A protein surface that mixes exposed backbone, greasy side chains and charges of both signs asks a lot of a binder. Backbone groups need hydrogen-bond partners, hydrophobic patches need a close fit, and charges are costly to pull away from water. The site here, on a YlxR domain-containing protein from Thermodesulfobacteriota, has all of these, spread over a strand, neighbouring helices and the tail of the chain. Every structure and binding effect described here is a computational prediction, not a measurement.

The target sequence: MSKQIHRPQRSCVACRRSADQDELIRYVVAPDGRLVVDYQHKLPGRGAYTCFNRECITRAVQRRAFVRSMKNAQIDVDIESLIGELRQQVEIRILNLIGMARKAGLVASGSQMVLATLKKPAEIAMVLLSSDVTQNVGSKVRQQTARACIPLIECFDKATLGRALGLSERSVMAVTKSPLAQTLNHELQRYRDVMGEF

The starting binder, a nanobody: QVQLQESGGGLVQAGGSLRLSCAASGNIARANSVGWYRQAPGKEREFVAGIANLGFTNYADSVKGRFTISRDNAKNTVYLQMNSLKPEDTAVYYCAVRYTISLYGRSEYDYWGQGTQVTVSS

Residues are numbered sequentially along each chain, with no antibody numbering scheme. In the starting model, the binder's CDR3 loop lay along the target's strand, pairing backbone to backbone with L152 and E154. CDR2 met the target's helix around N185 and Q189, as well as its last residue, F198. Each design below was made from the running best and compared with it.

The first design carried R98Y in CDR3. The arginine had hydrogen-bonded to the backbone of the target's F198, while sitting close to another positive charge, the target's R192. The design ranked far worse, and the model could not place it with confidence. Any relief from charge repulsion was apparently outweighed by losing arginine's long, flexible reach to the tail.

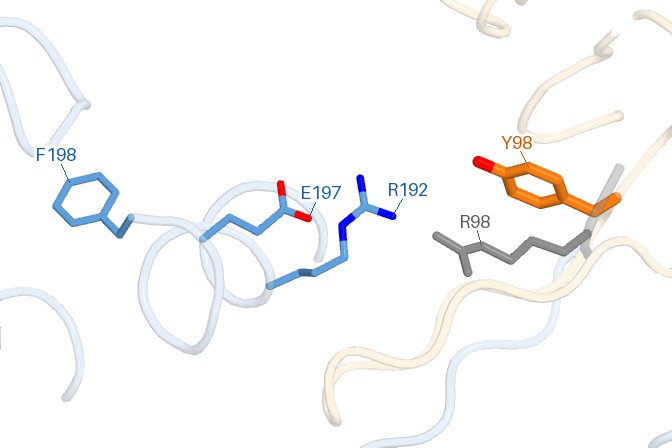
R98Y beside the target's R192, E197 and F198, with the old side chain in gray, the new one in orange and target residues in blue. Only one of the repeated predictions is pictured each time, with dashes for its possible hydrogen bonds; the description keeps to bonds found in a majority of the models.

N58Y changed a CDR2 asparagine that rested against the target's F198. The modelled interaction got much stronger, and this became the running best. The tyrosine kept the F198 contact and added a hydrogen bond to the target's D193. It probably suits this spot because its ring offers a broad surface to phenylalanine while its hydroxyl reaches a nearby carboxylate.

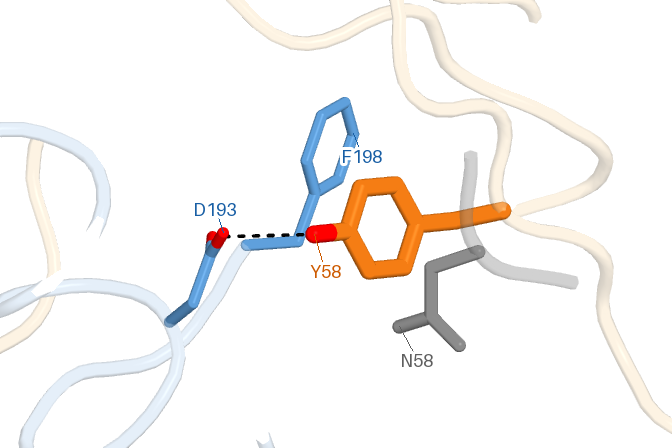
N58Y with the target's D193 and F198.

Next came T100E, at a CDR3 threonine that had started out touching the target's L152 and E154. This mutation was predicted to impair binding severely. No reliable pose emerged, so the cause is uncertain, but a new negative charge beside E154 and a hydrophobic leucine is a plausible liability.

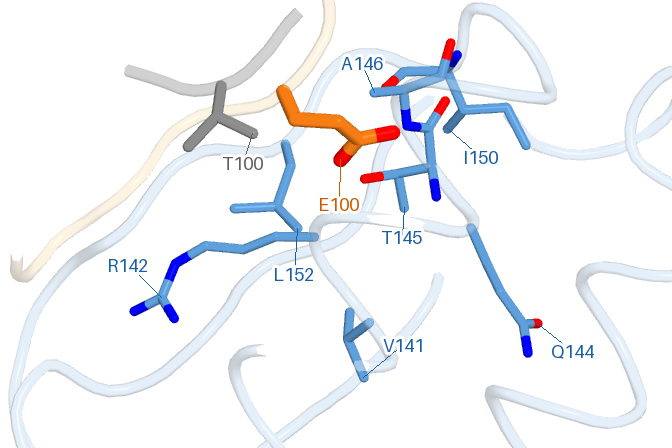
T100E laid onto the earlier design's pose, near the target's R142, T145 and L152.

In CDR2, N53S shortened an asparagine that hydrogen-bonded to the target's N185 and leaned on Q189. The design ranked worse. Serine found a hydrogen bond to Q189 but lost the one to N185, and the binder's A52 slipped off F198. The smaller side chain probably could not span both helix residues.

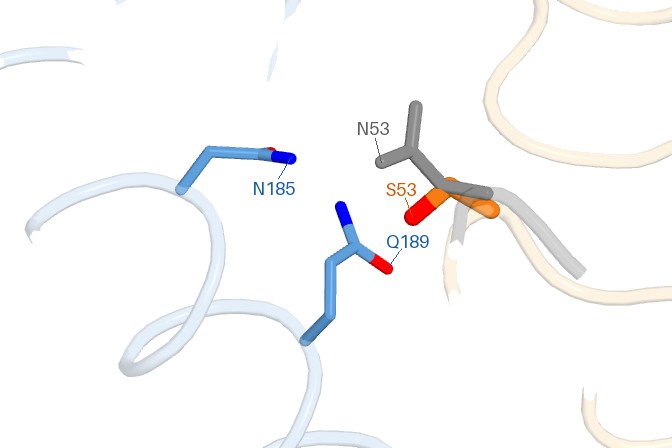
N53S with the target's N185 and Q189.

One design combined I101K, S102R and L103D in CDR3. I101 and L103 had paired with the target's strand through their backbones, with I101 touching I153 and R192, and L103 touching I153, C155, L188 and Y191. S102 had a backbone hydrogen bond to R192. The result was expected to be a far weaker binder, and its position on the target was unresolved. No single mutation can be blamed, though putting charges into a largely hydrophobic contact is likely to be costly.

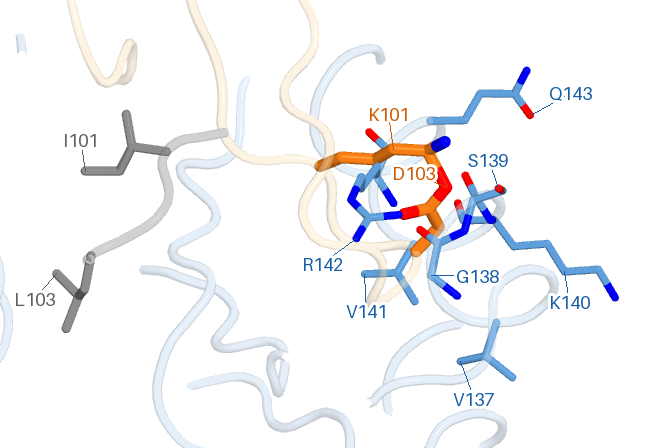
L103D and I101K laid onto the earlier design's pose, with the target's V137 through Q143 drawn.

Y104F removed just the hydroxyl from a CDR3 tyrosine that lay against the target's C155 and F156 and hydrogen-bonded to the F156 backbone. Predicted binding fell sharply. The ring still touched both residues, along with S131 and E154, but the hydrogen bond was gone, and the binder's Y99 lost contact with A146 and I150. The ring alone seems insufficient, perhaps because the hydroxyl fixes the loop in place.

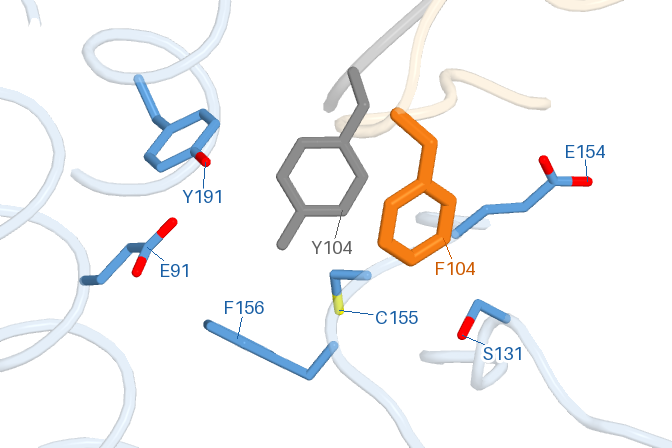
Y104F among the target's S131, E154, C155, F156 and Y191.

L103I swapped the CDR3 leucine lying against the target's I153, C155, L188 and Y191 for its isomer. This was predicted to improve binding, and it joined N58Y in the running best. Isoleucine kept the backbone pairing with E154 and most of the hydrophobic contacts, trading I153 for F156. The binder's G105 also gained a backbone hydrogen bond to R192. Isoleucine branches close to the backbone and favors extended conformations, which may suit a segment paired with a strand.

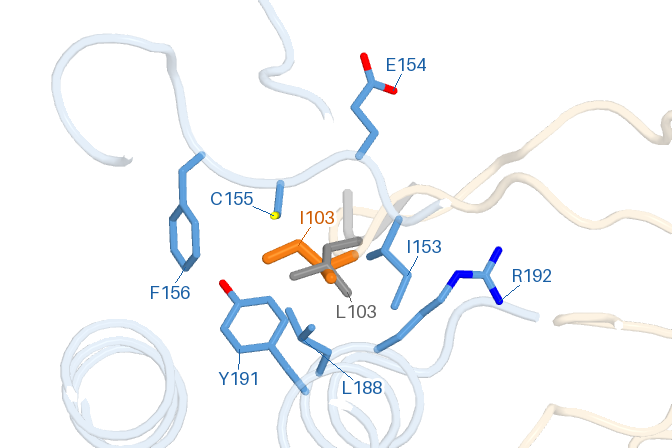
L103I among the target's I153, E154, C155, F156, L188, Y191 and R192.

Near the end of CDR3, Y111N replaced a tyrosine that covered the target's A146 and hydrogen-bonded to its backbone. The modelled interaction got much weaker. Asparagine made no lasting contact with the target, and the binder's R30 and Y99 lost nearby contacts too. It was probably too short to hold this edge of the interface.

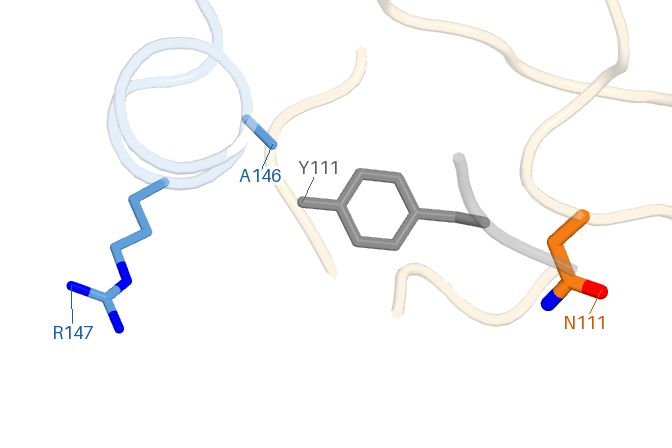
Y111N with the target's A146 and R147.

R98L returned to the arginine that sat near the target's R192 and bonded to the F198 backbone. This design ranked far worse. Leucine only grazed R192, the binder's S33 and F47 came away from F198, and N53 lost its bond to N185, although I103 gained contacts. With both tyrosine and leucine faring badly, the arginine appears to help secure the tail despite its positive neighbour.

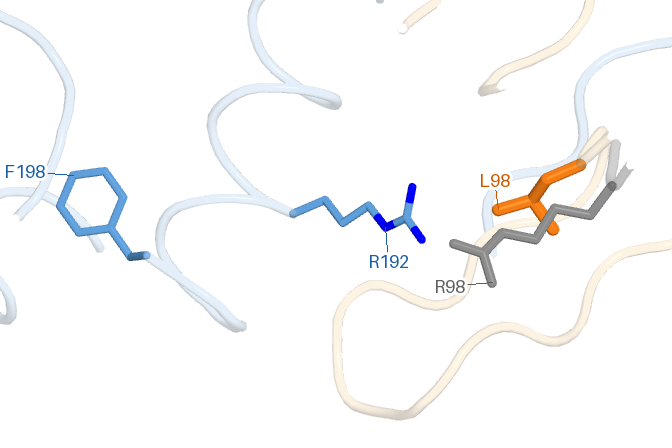
R98L with the target's R192 and F198.

Y104L put an aliphatic side chain in place of the tyrosine, which in the running best touched the target's C155, F156 and Y191 and bonded to the F156 backbone. The mutation was predicted to diminish binding greatly. Leucine made only glancing contact with S131 and F156, and the binder's N32 and N53 lost hydrogen bonds elsewhere. As with phenylalanine, hydrophobic bulk did not seem to replace the polar link.

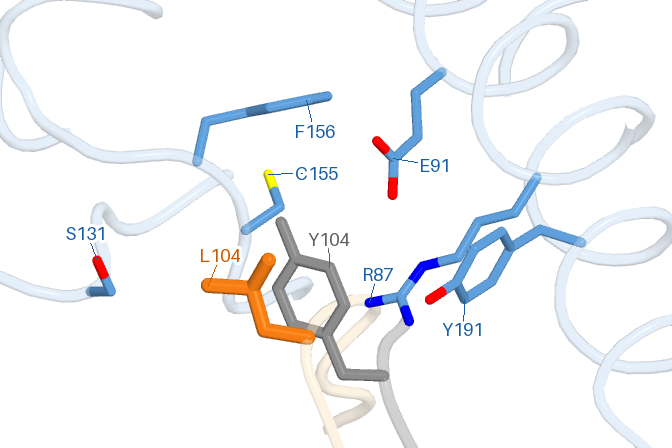
Y104L near the target's S131, C155, F156 and Y191.

With N53L, the asparagine bonded to the target's N185 and touching Q189 became a hydrophobic residue of similar size. The design was expected to be a weaker binder. Leucine contacted P151 in place of those helix residues. Serine and leucine both gave up the N185 hydrogen bond, which suggests that the amide's reach and polarity matter together.

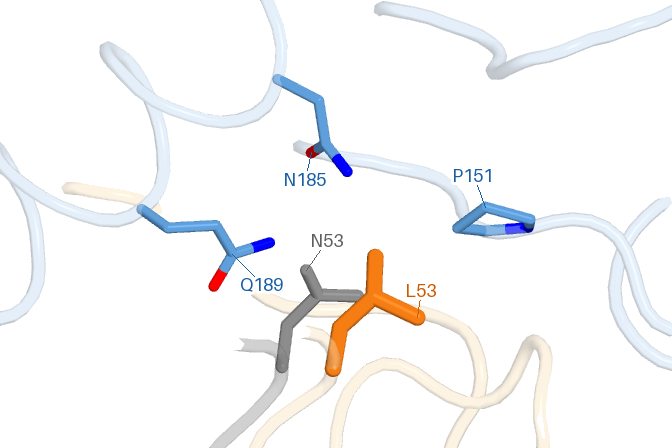
N53L with the target's P151, N185 and Q189.

Next door, L54I altered a CDR2 leucine nestled against the target's H186 and Q189. It ranked worse. Isoleucine kept both contacts and added N185, while the binder's N53 lost its contact with Q189 and I103 lost L188. The local contacts do not explain the drop, though the different branching may have nudged the binder out of position.

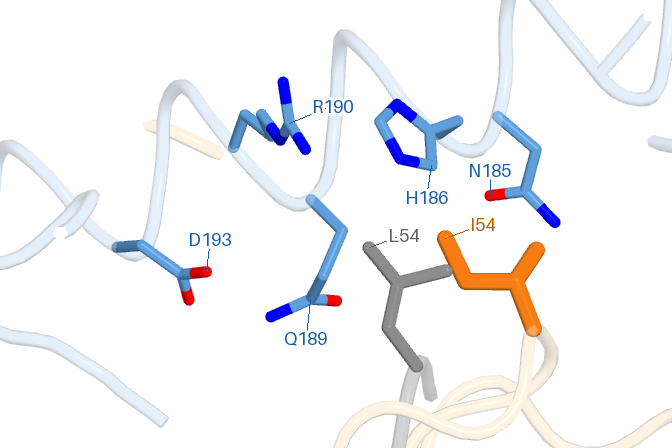
L54I along the target's N185, H186, Q189, R190 and D193.

T100Y enlarged the CDR3 threonine, which by now touched the target's R142 and L152. Predicted binding was essentially unchanged, and the running best kept its threonine. Tyrosine preserved both contacts and added a hydrogen bond to E154, while the binder's I103 lost touch with F156. There is evidently room here, so glutamate's earlier trouble more likely came from charge than from size.

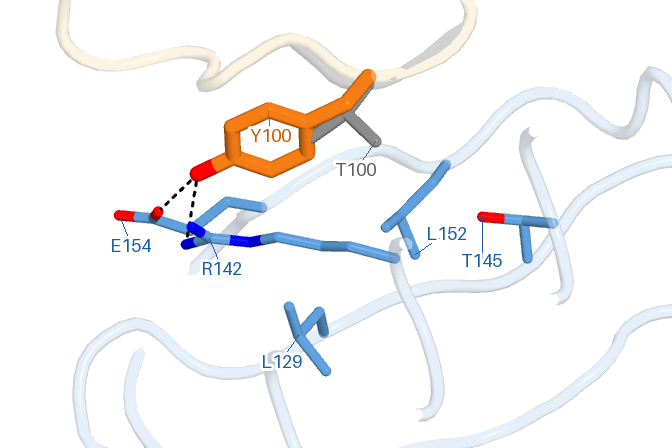
T100Y with the target's R142, T145, L152 and E154.

R106E reversed the charge of a CDR3 arginine that only brushed the target's R192 and E197. The design was expected to be a much weaker binder, and the model settled on no convincing arrangement. Such light contacts hardly account for that. One possibility is repulsion between the new glutamate and the acidic tail around E197.

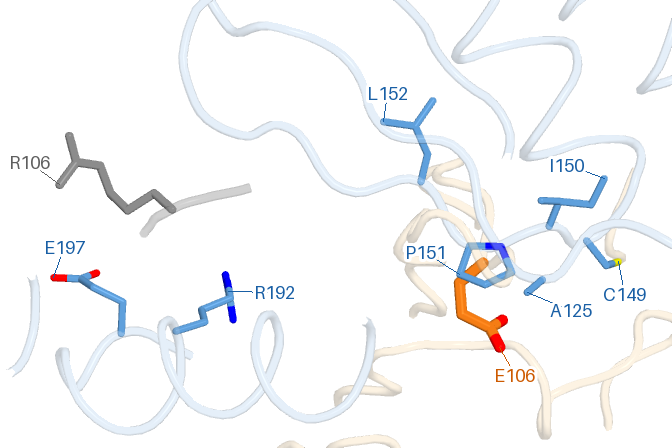
R106E laid onto the earlier design's pose, with target residues including P151, L152, R192 and E197.

Y104H exchanged the tyrosine that touched the target's C155, F156 and Y191, and bonded to the F156 backbone, for a smaller, polar ring. The modelled interaction got weaker. Histidine kept the hydrogen bond and the C155 contact but no longer lay against F156 or Y191. The loss was milder than with phenylalanine or leucine, consistent with the hydrogen bond mattering most and tyrosine's larger ring adding to it.

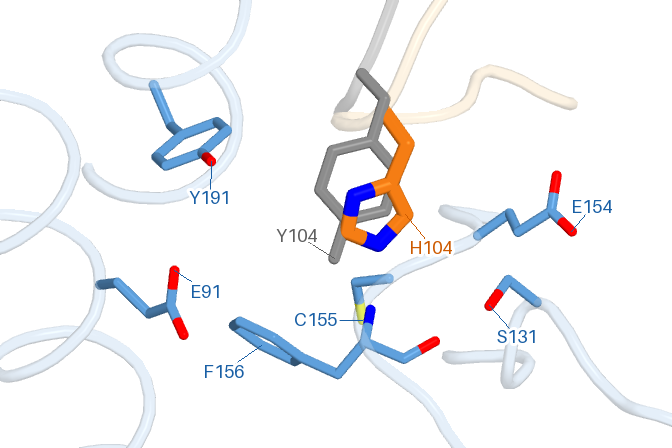
Y104H among the target's S131, E154, C155, F156 and Y191.

Y109I changed a CDR3 tyrosine that had only a faint contact with the target's F198. The design ranked about the same and was not carried forward. Isoleucine had no persistent target contact, and the binder's Y58 traded its bond to D193 for contacts with G196 and E197. Position 109 seems to contribute little directly.

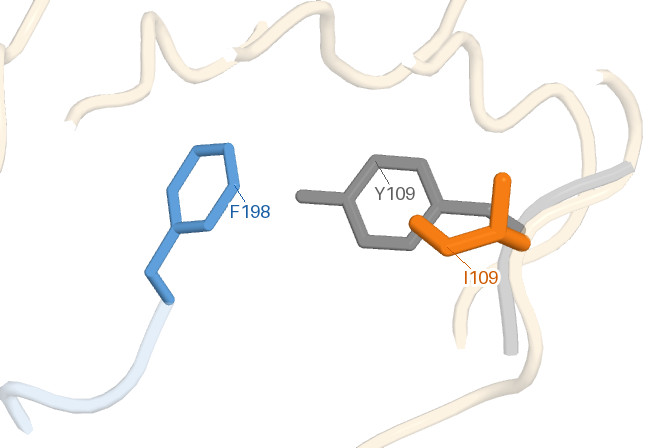
Y109I with the target's F198.

Another design combined R30T and S33D in CDR1 with I51L in CDR2. R30 had bonded to the backbone of the target's I124 and A125 and touched I150 and P151, but sat near the positive K177. S33 rested against F198, which I51 scarcely reached. Together the mutations were predicted to boost binding, giving a new running best. T30 hydrogen-bonded to the C149 backbone, D33 formed a salt bridge with R192 while still touching F198, and L51 remained marginal. The binder's R106 also engaged E197 and the F198 backbone. Better charge matching is a plausible reason, but none of these mutations was tested alone.

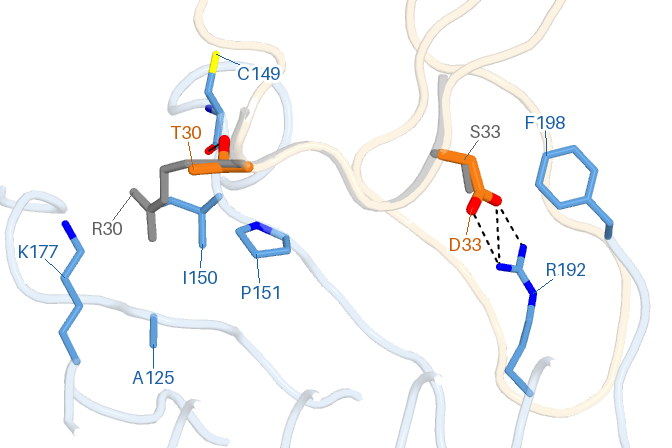
R30T and S33D with the target's A125, C149, I150, P151, K177, R192 and F198.

That design was the best overall. It carried R30T, S33D, I51L, N58Y and L103I, ranked far better than the start, and had a confidently predicted interface.

Its sequence: QVQLQESGGGLVQAGGSLRLSCAASGNIATANDVGWYRQAPGKEREFVAGLANLGFTYYADSVKGRFTISRDNAKNTVYLQMNSLKPEDTAVYYCAVRYTISIYGRSEYDYWGQGTQVTVSS

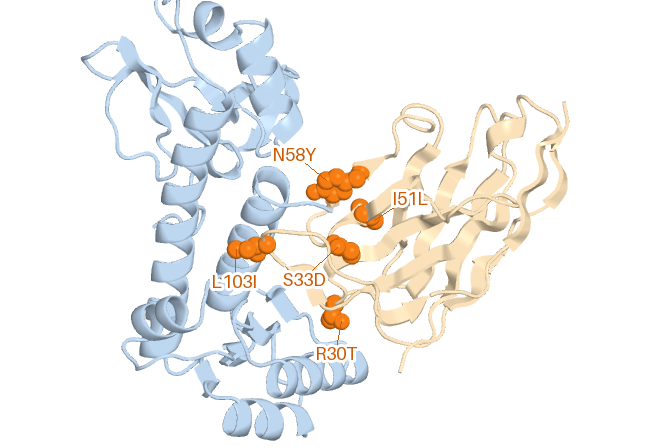
The final complex, with the target in pale blue, the binder in pale orange and the side chains that differ from the start as orange spheres.

For this target, the predictions favor a CDR3 that pairs with the strand at L152 and E154 through the backbones of binder residues 99, 101 and 103. Positions 101 and 103 are best kept hydrophobic, with isoleucine preferred to leucine at 103. Tyrosines at 58, 104 and 111 each combine a ring contact with a hydrogen bond, to the target's D193, F156 backbone and A146 backbone respectively. Against the target's helix, the models prefer asparagine at 53 and leucine at 54.

Around the target's tail, they favor keeping the binder's arginines at 98 and 106. An aspartate at 33 facing the target's R192 and a threonine at 30 are supported only as part of a group with I51L. Position 100 tolerates threonine or tyrosine, and 109 tyrosine or isoleucine. The changes to avoid are glutamate at 100 or 106, a run of charges across 101 to 103, and replacements that remove the hydrogen bonds made by the side chains at 53, 104 and 111.